Biochemist: The target is bacterial Cas2, a CRISPR-associated endoribonuclease. Its sequence: MLYIVSYDIPDTPRRTRLSELLKDFGRRVHYSVFECLLADGELDEMLGRIADVVDGGEDSVRVYGVCASCERRLVIIGRGDRTVDEKHYIL

The starting design, a 72-residue minibinder: RRHFSEEEIERLARRKLEEEYRGTELAAFGLENIDMLVAELAGMLEAGLPVDSDEMLLDIFFSILRYHPAQA

A model of the two together, with the target as the first chain:
């Protein structure tokens, strides 16, 4: 399934660490934006690794699921984070 | 950050598909399904995806188009 990952990380070392980890899941398509083709279970792994890097007070990462037949999915990590059941939350 | 209407997204995407990708299978799928693809990107923008230029918008549009699960 395709995910678009957009991030806003002011600290350059953390931003570099995030972009490097995202290369394990996909590729950059624009400044601060990755495309990630994820298999089952890989989303949870990717989200966990993102959470390990980001600073909750300064950073934000938004993960958008692209699916023709399922609910539109948004996960926010860091600033603006909302704890939601992703299957019941549509933006 | 710029505001893009669905109409503006469609106009930009259609122009690029017709001018730069004429005759390709990617353009055929993109043009046949442009309303769906535009709606998907517009939904991301409404959910806060920060896009600040036509180039960035189109880069993301073509990522969605290239790997869309509905593509046969």
């Amino acid at each position: 399934m395709l995910y678009i990952v957009s991030y806003d990380i002011p600290d350059t070392p953390r931003r570099t660490r995030l972009s490097e980890l995202l290369k394990d899941f996909g590729r950059r398509v624009h400044y601060s934006v990755f495309e990630c083709l994820l298999a089952d279970g890989e989303l949870d792994e990717m989200l966990g690794r993102i959470a390990d890097v980001v600073d909750g007070g300064e950073d934000s990462v938004r993960v958008y699921g692209v699916c023709a037949s399922c609910e539109r999915r948004l996960v926010i990590i860091g600033r603006g984070d909302r704890t939601v059941d992703e299957k019941h939350y549509i933006l | 950050r710029r505001h893009f209407s669905e109409e503006e997204i469609e106009r930009l995407a259609r122009r690029k598909l017709e001018e730069e990708y004429r005759g390709t299978e990617l353009a055929a799928f993109g043009l046949e399904n442009i309303d769906m693809l535009v709606a998907e990107l517009a939904g991301m923008l409404e959910a806060g995806l920060p896009v600040d230029s036509d180039e960035m918008l189109l880069d993301i549009f073509f990522s969605i188009l290239r790997y869309h699960p509905a593509q046969a």

Where does it sit?

Structural biologist: Its second and third helices and the connecting loop cover a mostly strand-built surface, including target Leu2, Ile4, His30, Glu35 and Tyr64. Every structure and outcome here is computed, not measured.

Biochemist: The first step puts arginine in place of Glu6, a first-helix residue with no steady target contact. My colleague expects weaker binding. Do you?

Structural biologist: Yes, the prediction is far worse, with no reliable pose. The contacts don't explain it, and Glu6 stays.

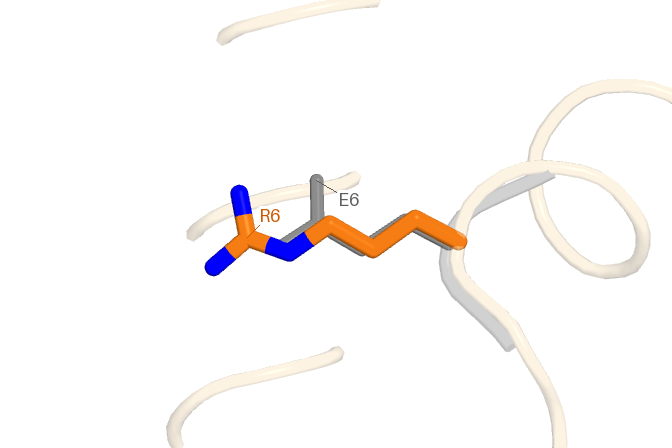
Arginine in place of Glu6, overlaid on the earlier pose, with the old side chain gray, the new orange, and no target residue (otherwise blue) near enough to draw. Only one of the repeated predictions is pictured each time, with dashes for its possible hydrogen bonds; a bond that most other predictions lack is treated as absent in the text.

Biochemist: Next is histidine in place of Tyr67, which lies against target Leu2, Glu35 and Leu37 from the third helix. Is that predicted to bind better?

Structural biologist: Yes, and it becomes the best design so far. Histidine keeps those contacts and adds a hydrogen bond to Glu35, the likely benefit.

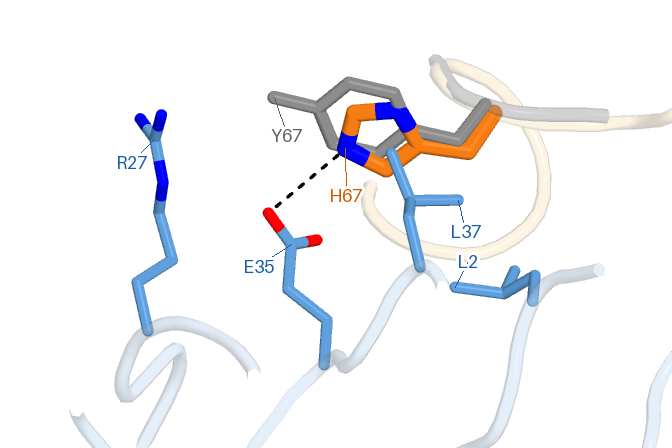
Histidine in place of Tyr67, with target Leu2, Glu35 and Leu37.

Biochemist: Now tyrosine in place of that His67, plus alanine in place of Pro69, which touches target Cys67 and Ala68. Is the modelled grip firmer?

Structural biologist: Firmer, so both carry forward. Tyr67 now meets target Met1, Leu2, Leu37 and Val66, and binder Glu40 hydrogen-bonds to the Cys67 backbone. Ala69 has no steady contact, yet it is the only difference from the start, so removing proline may let the helix settle better.

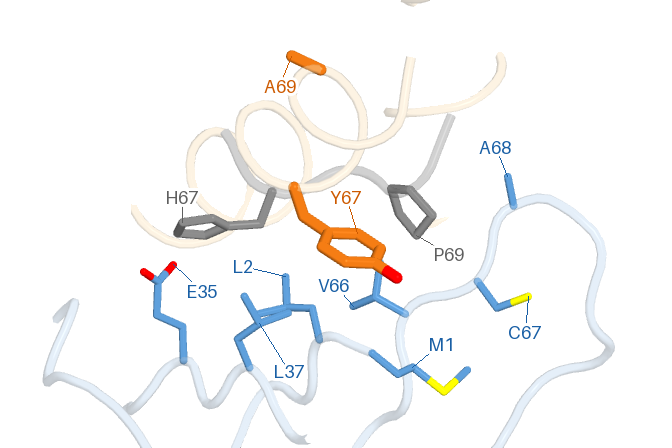
Tyrosine in place of His67 and alanine in place of Pro69, with target Met1, Leu2, Leu37 and Cys67.

Biochemist: Rate tyrosine in place of Glu55, glutamine in place of Asp59 and tyrosine in place of Ile60. Glu55 touches target His30, Asp59 hydrogen-bonds to it, and Ile60 contacts target Ile4 and Val33.

Structural biologist: The set hurts predicted binding and is dropped. Tyr55 loses contact, Gln59 touches His30 without the hydrogen bond, and Tyr60 trades Val33 for His30. Removing both acids near the histidine may contribute.

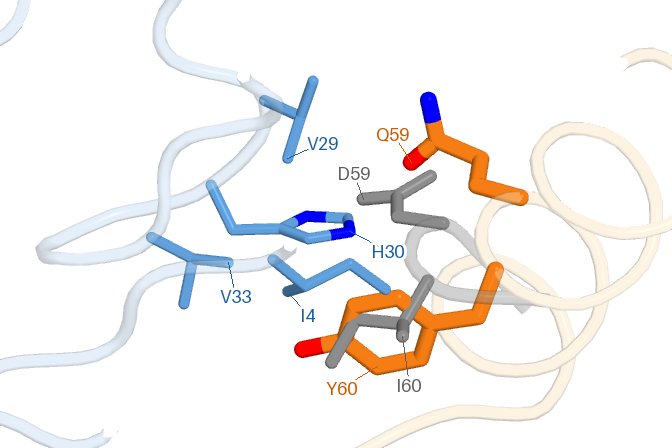
Tyrosine in place of Ile60 and glutamine in place of Asp59, with target Ile4, His30 and Val33.

Biochemist: Take leucine in place of loop residue Pro50, which grazes target Ser6, and glutamate in place of Asp59, the partner of target His30. Is binding poorer, as my colleague thinks?

Structural biologist: It is predicted poorer, so neither stays. Glu59 keeps the hydrogen bond, but Leu50 has no steady contact, and binder Glu55, Ile60 and Ser63 each lose one. Either change might shift the helix.

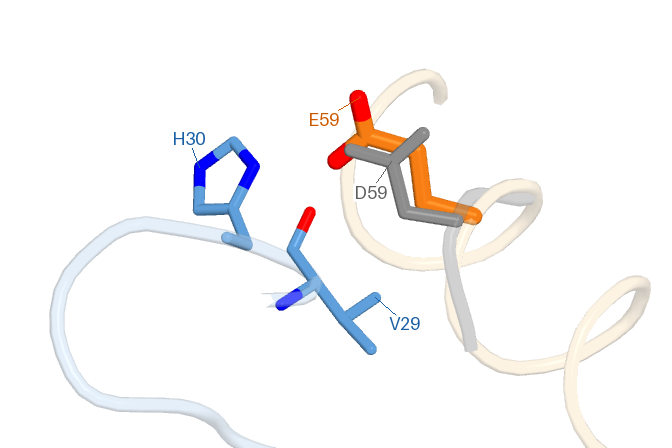
Glutamate in place of Asp59, with target Val29 and His30.

Biochemist: Is arginine in place of Ala28, a second-helix residue without steady target contact, predicted to be better?

Structural biologist: No, comparable, and Ala28 remains. Arginine finds no partner either, which probably explains the indifference.

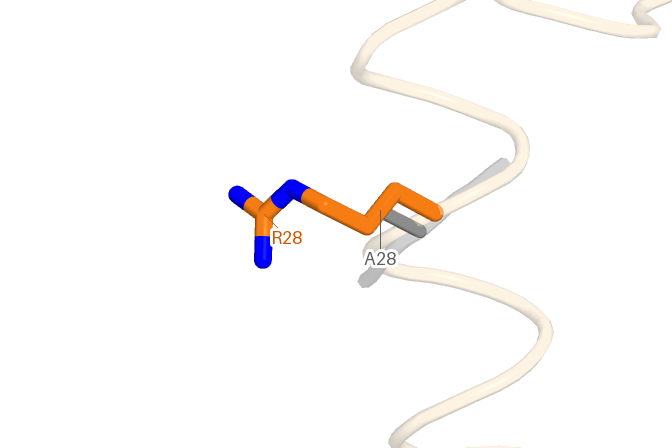
Arginine in place of Ala28, with no target residue near enough to draw.

Biochemist: Consider tyrosine in place of Glu40, alanine in place of Gly43 and valine in place of Ile64. Glu40 bonds to the target's Cys67 backbone, Gly43 brushes target Arg72, and both Glu40 and Ile64 touch target Val66. Is the target held more firmly?

Structural biologist: Less firmly in the prediction, so they are discarded. Those contacts persist and Tyr40 also reaches target Arg72 and Leu91, but binder His68 leaves Val66. Extra contacts need not mean a better fit.

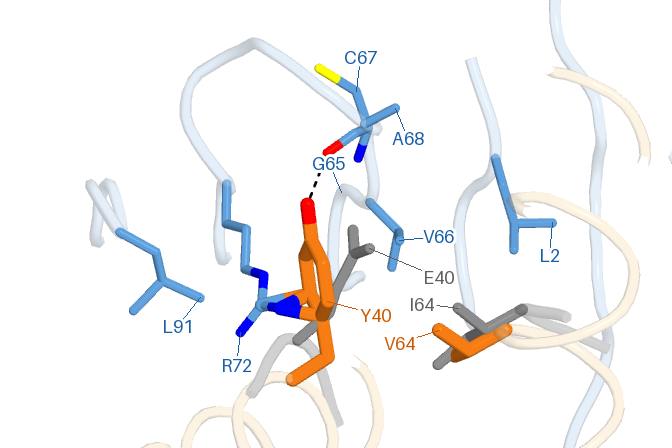
Tyrosine in place of Glu40 and valine in place of Ile64, with target Val66, Cys67, Arg72 and Leu91.

Biochemist: How would you rate valine in place of Arg66, which forms a salt bridge with target Glu35 but sits near the like-charged target Arg27?

Structural biologist: It hurts the prediction badly, leaving no dependable pose. The bridge probably outweighs the repulsion, and valine also suits helices poorly. Arg66 stays.

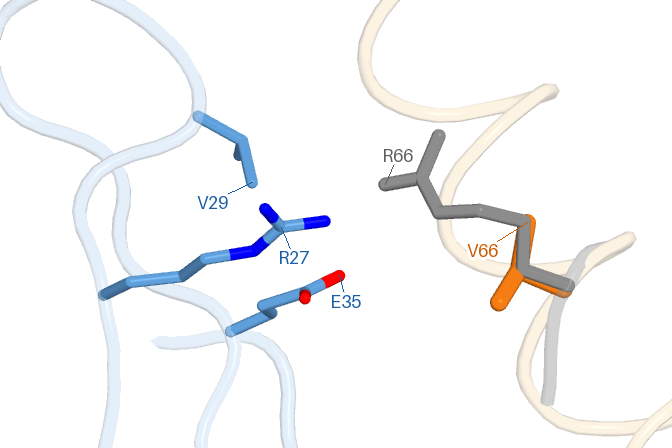
Valine in place of Arg66, overlaid on the earlier pose, with target Arg27 and Glu35.

Biochemist: Next come arginine in place of Glu46, aspartate in place of Ala47 and alanine in place of Ser63. Glu46 skims target Arg72, Ala47 has a backbone hydrogen bond with target Arg62, and Ser63 hydrogen-bonds to target Glu35. My colleague suspects weaker binding. Is that so?

Structural biologist: No, it is predicted stronger, and this is now the best design so far. Asp47 adds a backbone hydrogen bond with target Tyr64, Ala63 touches Glu35 without bonding, and Arg46 has no steady partner. The added bond may help, but no change is tested alone.

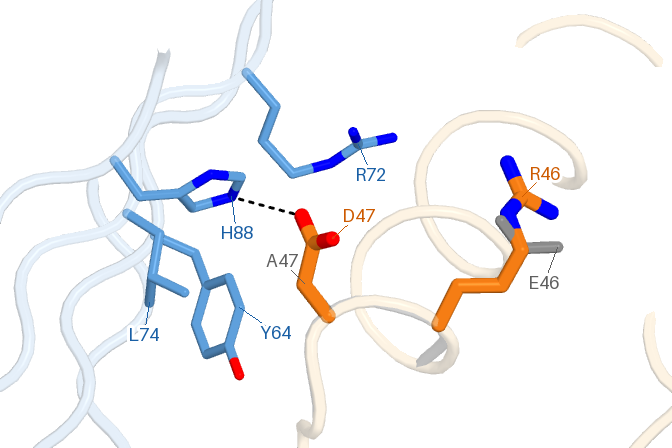
Aspartate in place of Ala47 and arginine in place of Glu46, with target Tyr64 and Arg72.

Biochemist: What about phenylalanine in place of Asp47, isoleucine in place of Leu49 and aspartate in place of Glu55? Asp47 has those backbone bonds, Leu49 rests on target Tyr64 with another, and Glu55 touches target His30. Predicted better?

Structural biologist: No, worse, so they go. Phe47 and Ile49 both touch Tyr64 but lose their backbone bonds, and the shorter Asp55 hardly reaches His30. Greasy contact seems a poor substitute here.

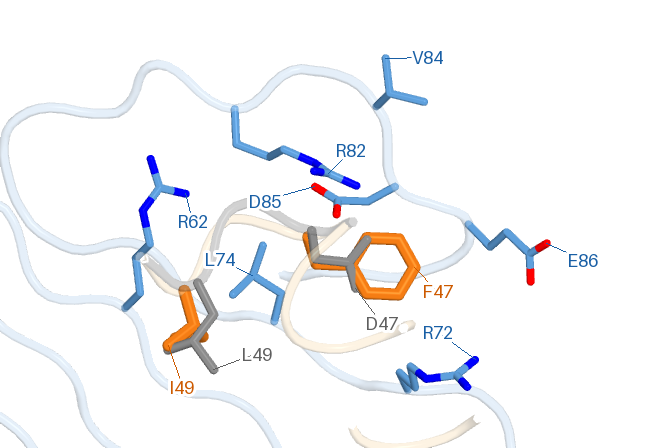
Phenylalanine in place of Asp47 and isoleucine in place of Leu49, with target Arg62 and Val84.

Biochemist: I'm curious about tyrosine in place of Ile60, asparagine in place of Ala63 and tryptophan in place of Tyr67. The originals touch target Val33, Glu35 and the Leu2 patch, respectively. A firmer hold?

Structural biologist: Far less firm by prediction, with no trustworthy pose, and none is kept. Three larger side chains may crowd this helix face.

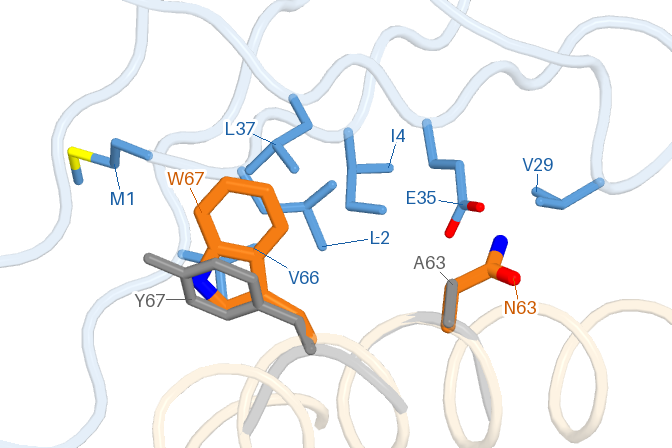
Tryptophan in place of Tyr67 and asparagine in place of Ala63, overlaid on the earlier pose, with target Leu2, Glu35 and Leu37.

Biochemist: Rate glutamate in place of Asp59, bonded to target His30, with leucine in place of Tyr67, which spans target Met1, Leu2, Leu37 and Val66.

Structural biologist: They hurt predicted binding greatly and are dropped. Glu59 still bonds to His30, though binder Glu55 loses it, and Leu67 reaches only Leu2. That patch probably wants a ring.

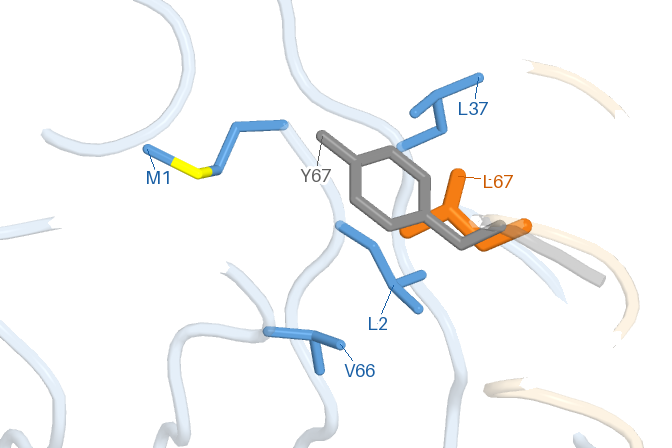
Leucine in place of Tyr67, with target Met1, Leu2, Leu37 and Val66.

Biochemist: Then serine in place of Ala63, beside target Glu35, with alanine in place of Leu65 and phenylalanine in place of Ala69, both lacking steady contacts. Poorer, as my colleague believes?

Structural biologist: No, predicted binding is comparable, and the best design so far stands. Ser63 regains the Glu35 hydrogen bond, apparently to little effect, while the other two still find no partner.

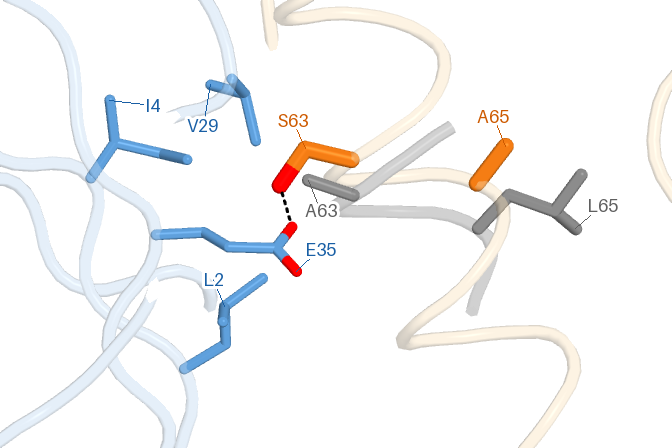
Serine in place of Ala63 and alanine in place of Leu65, with target Leu2, Ile4 and Glu35.

Biochemist: Take aspartate in place of Met44, which lies on target Ile4 and Tyr64, with leucine in place of both Ala63 and Arg66, the neighbors of target Glu35. Is the prediction better?

Structural biologist: No, far worse, without a credible pose, so all are rejected. Charge against a hydrophobic surface, crowding or the missing salt bridge could each be responsible.

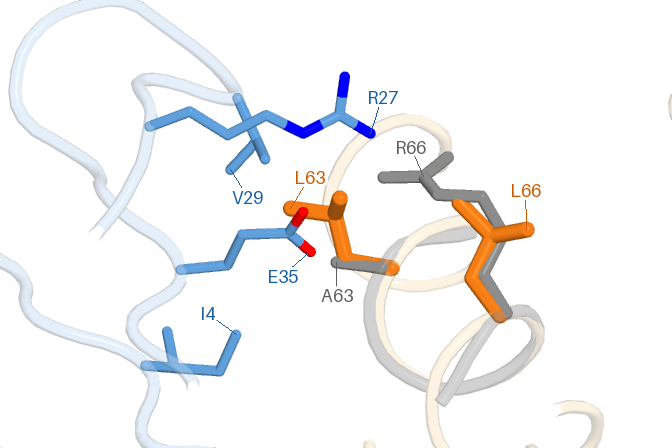
Leucine in place of Ala63 and Arg66, overlaid on the earlier pose, with target Arg27 and Glu35.

Biochemist: Does proline in place of Gly48, a loop residue grazing target Arg62 and Tyr64, with phenylalanine in place of Tyr67 on the target's Leu2 patch, tighten the hold?

Structural biologist: The modelled hold is much looser, and neither stays. Pro48 gains a backbone bond with Tyr64 while binder Asp47 loses its own, and Phe67 misses target Met1. A stiffened loop or the absent hydroxyl may be the cost.

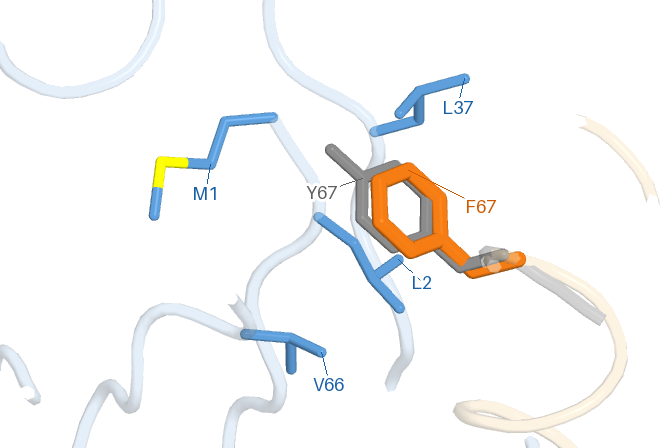
Phenylalanine in place of Tyr67, with target Met1, Leu2, Leu37 and Val66.

Biochemist: Rate phenylalanine in place of both Arg66, bridged to target Glu35, and Tyr67, on that same patch.

Structural biologist: The pair hurts the prediction severely and is discarded. Phe66 has no steady contact, and Phe67 again misses target Met1. The lost bridge is a likely contributor.

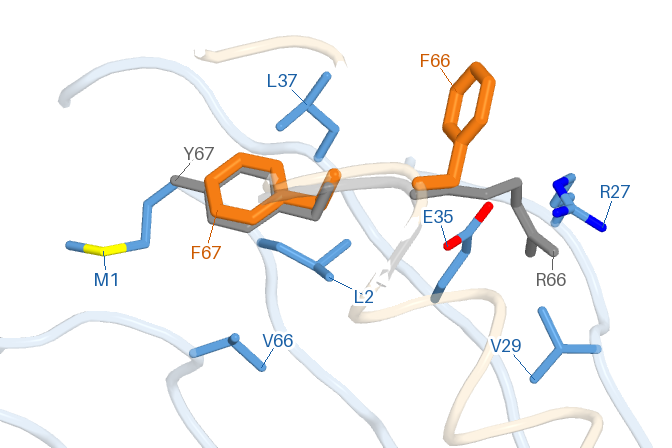
Phenylalanine in place of Tyr67 and Arg66, with target Met1, Leu2 and Glu35.

Biochemist: Now serine in place of Asp47, backbone-bonded to target Arg62 and Tyr64, with phenylalanine in place of Arg66, the partner of target Glu35. My colleague expects poorer binding. Do you agree?

Structural biologist: Yes, it is predicted far poorer, and neither is kept. Ser47 preserves both bonds while Phe66 finds no partner, again pointing to the salt bridge.

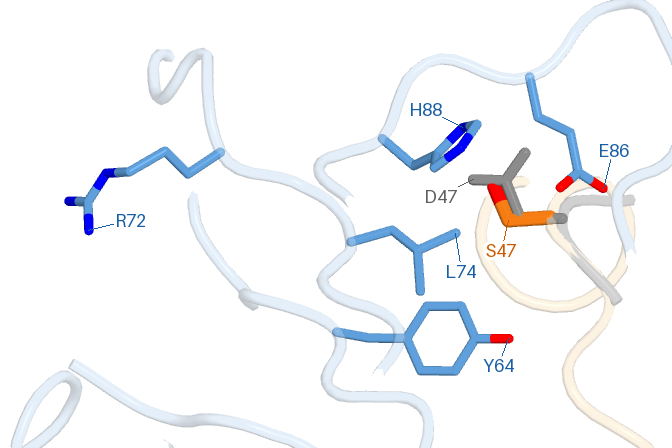
Serine in place of Asp47, with target Tyr64 and Arg72.

Biochemist: And is glutamate in place of Asp47 alone, with those same backbone bonds at stake, predicted better?

Structural biologist: No, comparable, so Asp47 remains. Both bonds survive, suggesting that side-chain length matters little to them.

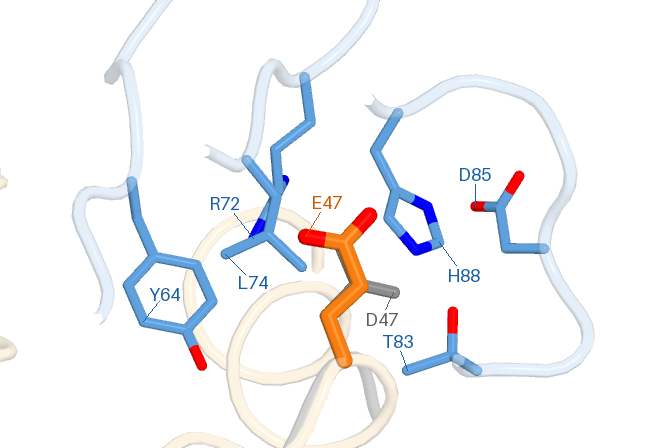
Glutamate in place of Asp47, with target Tyr64 and Arg72.

Biochemist: Which design is best overall?

Structural biologist: The one carrying Arg46, Asp47, Ala63 and Ala69, predicted to bind far better than the start, with a confidently modelled interface. Its sequence: RRHFSEEEIERLARRKLEEEYRGTELAAFGLENIDMLVAELAGMLRDGLPVDSDEMLLDIFFAILRYHAAQA

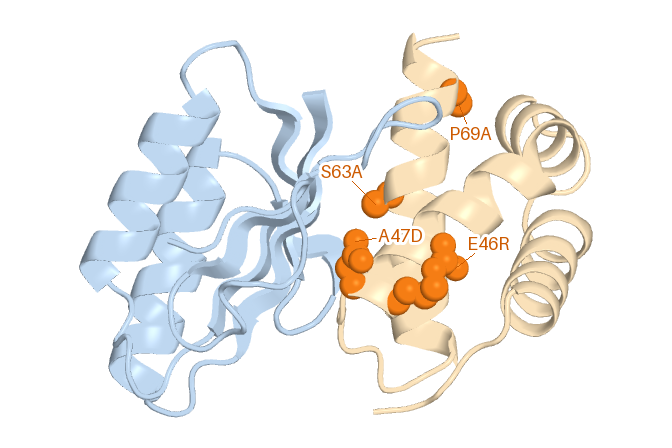
The final complex, target pale blue and binder pale orange, with side chains that differ from the start as orange spheres.

Biochemist: So what does this target want?

Structural biologist: The predictions favor arginine at binder position 66, paired with target Glu35, and a polar ring at 67, with tyrosine covering target Met1, Leu2, Leu37 and Val66. They keep hydrophobic Met44, Leu49, Ile60 and Ile64 against target Ile4, Tyr64, Val33 and Val66, and acidic Glu55 and Asp59 beside target His30. They also favor backbone hydrogen bonds from positions 47 and 49, either acid at 47, a small residue at 63, and alanine over proline at 69.

They disfavor hydrophobic replacements for Arg66 and arginine at 6. Bulk at 60 or 63, proline at 48, charge at 44, and leucine, phenylalanine or tryptophan at 67 also look risky, though each appears only alongside other changes.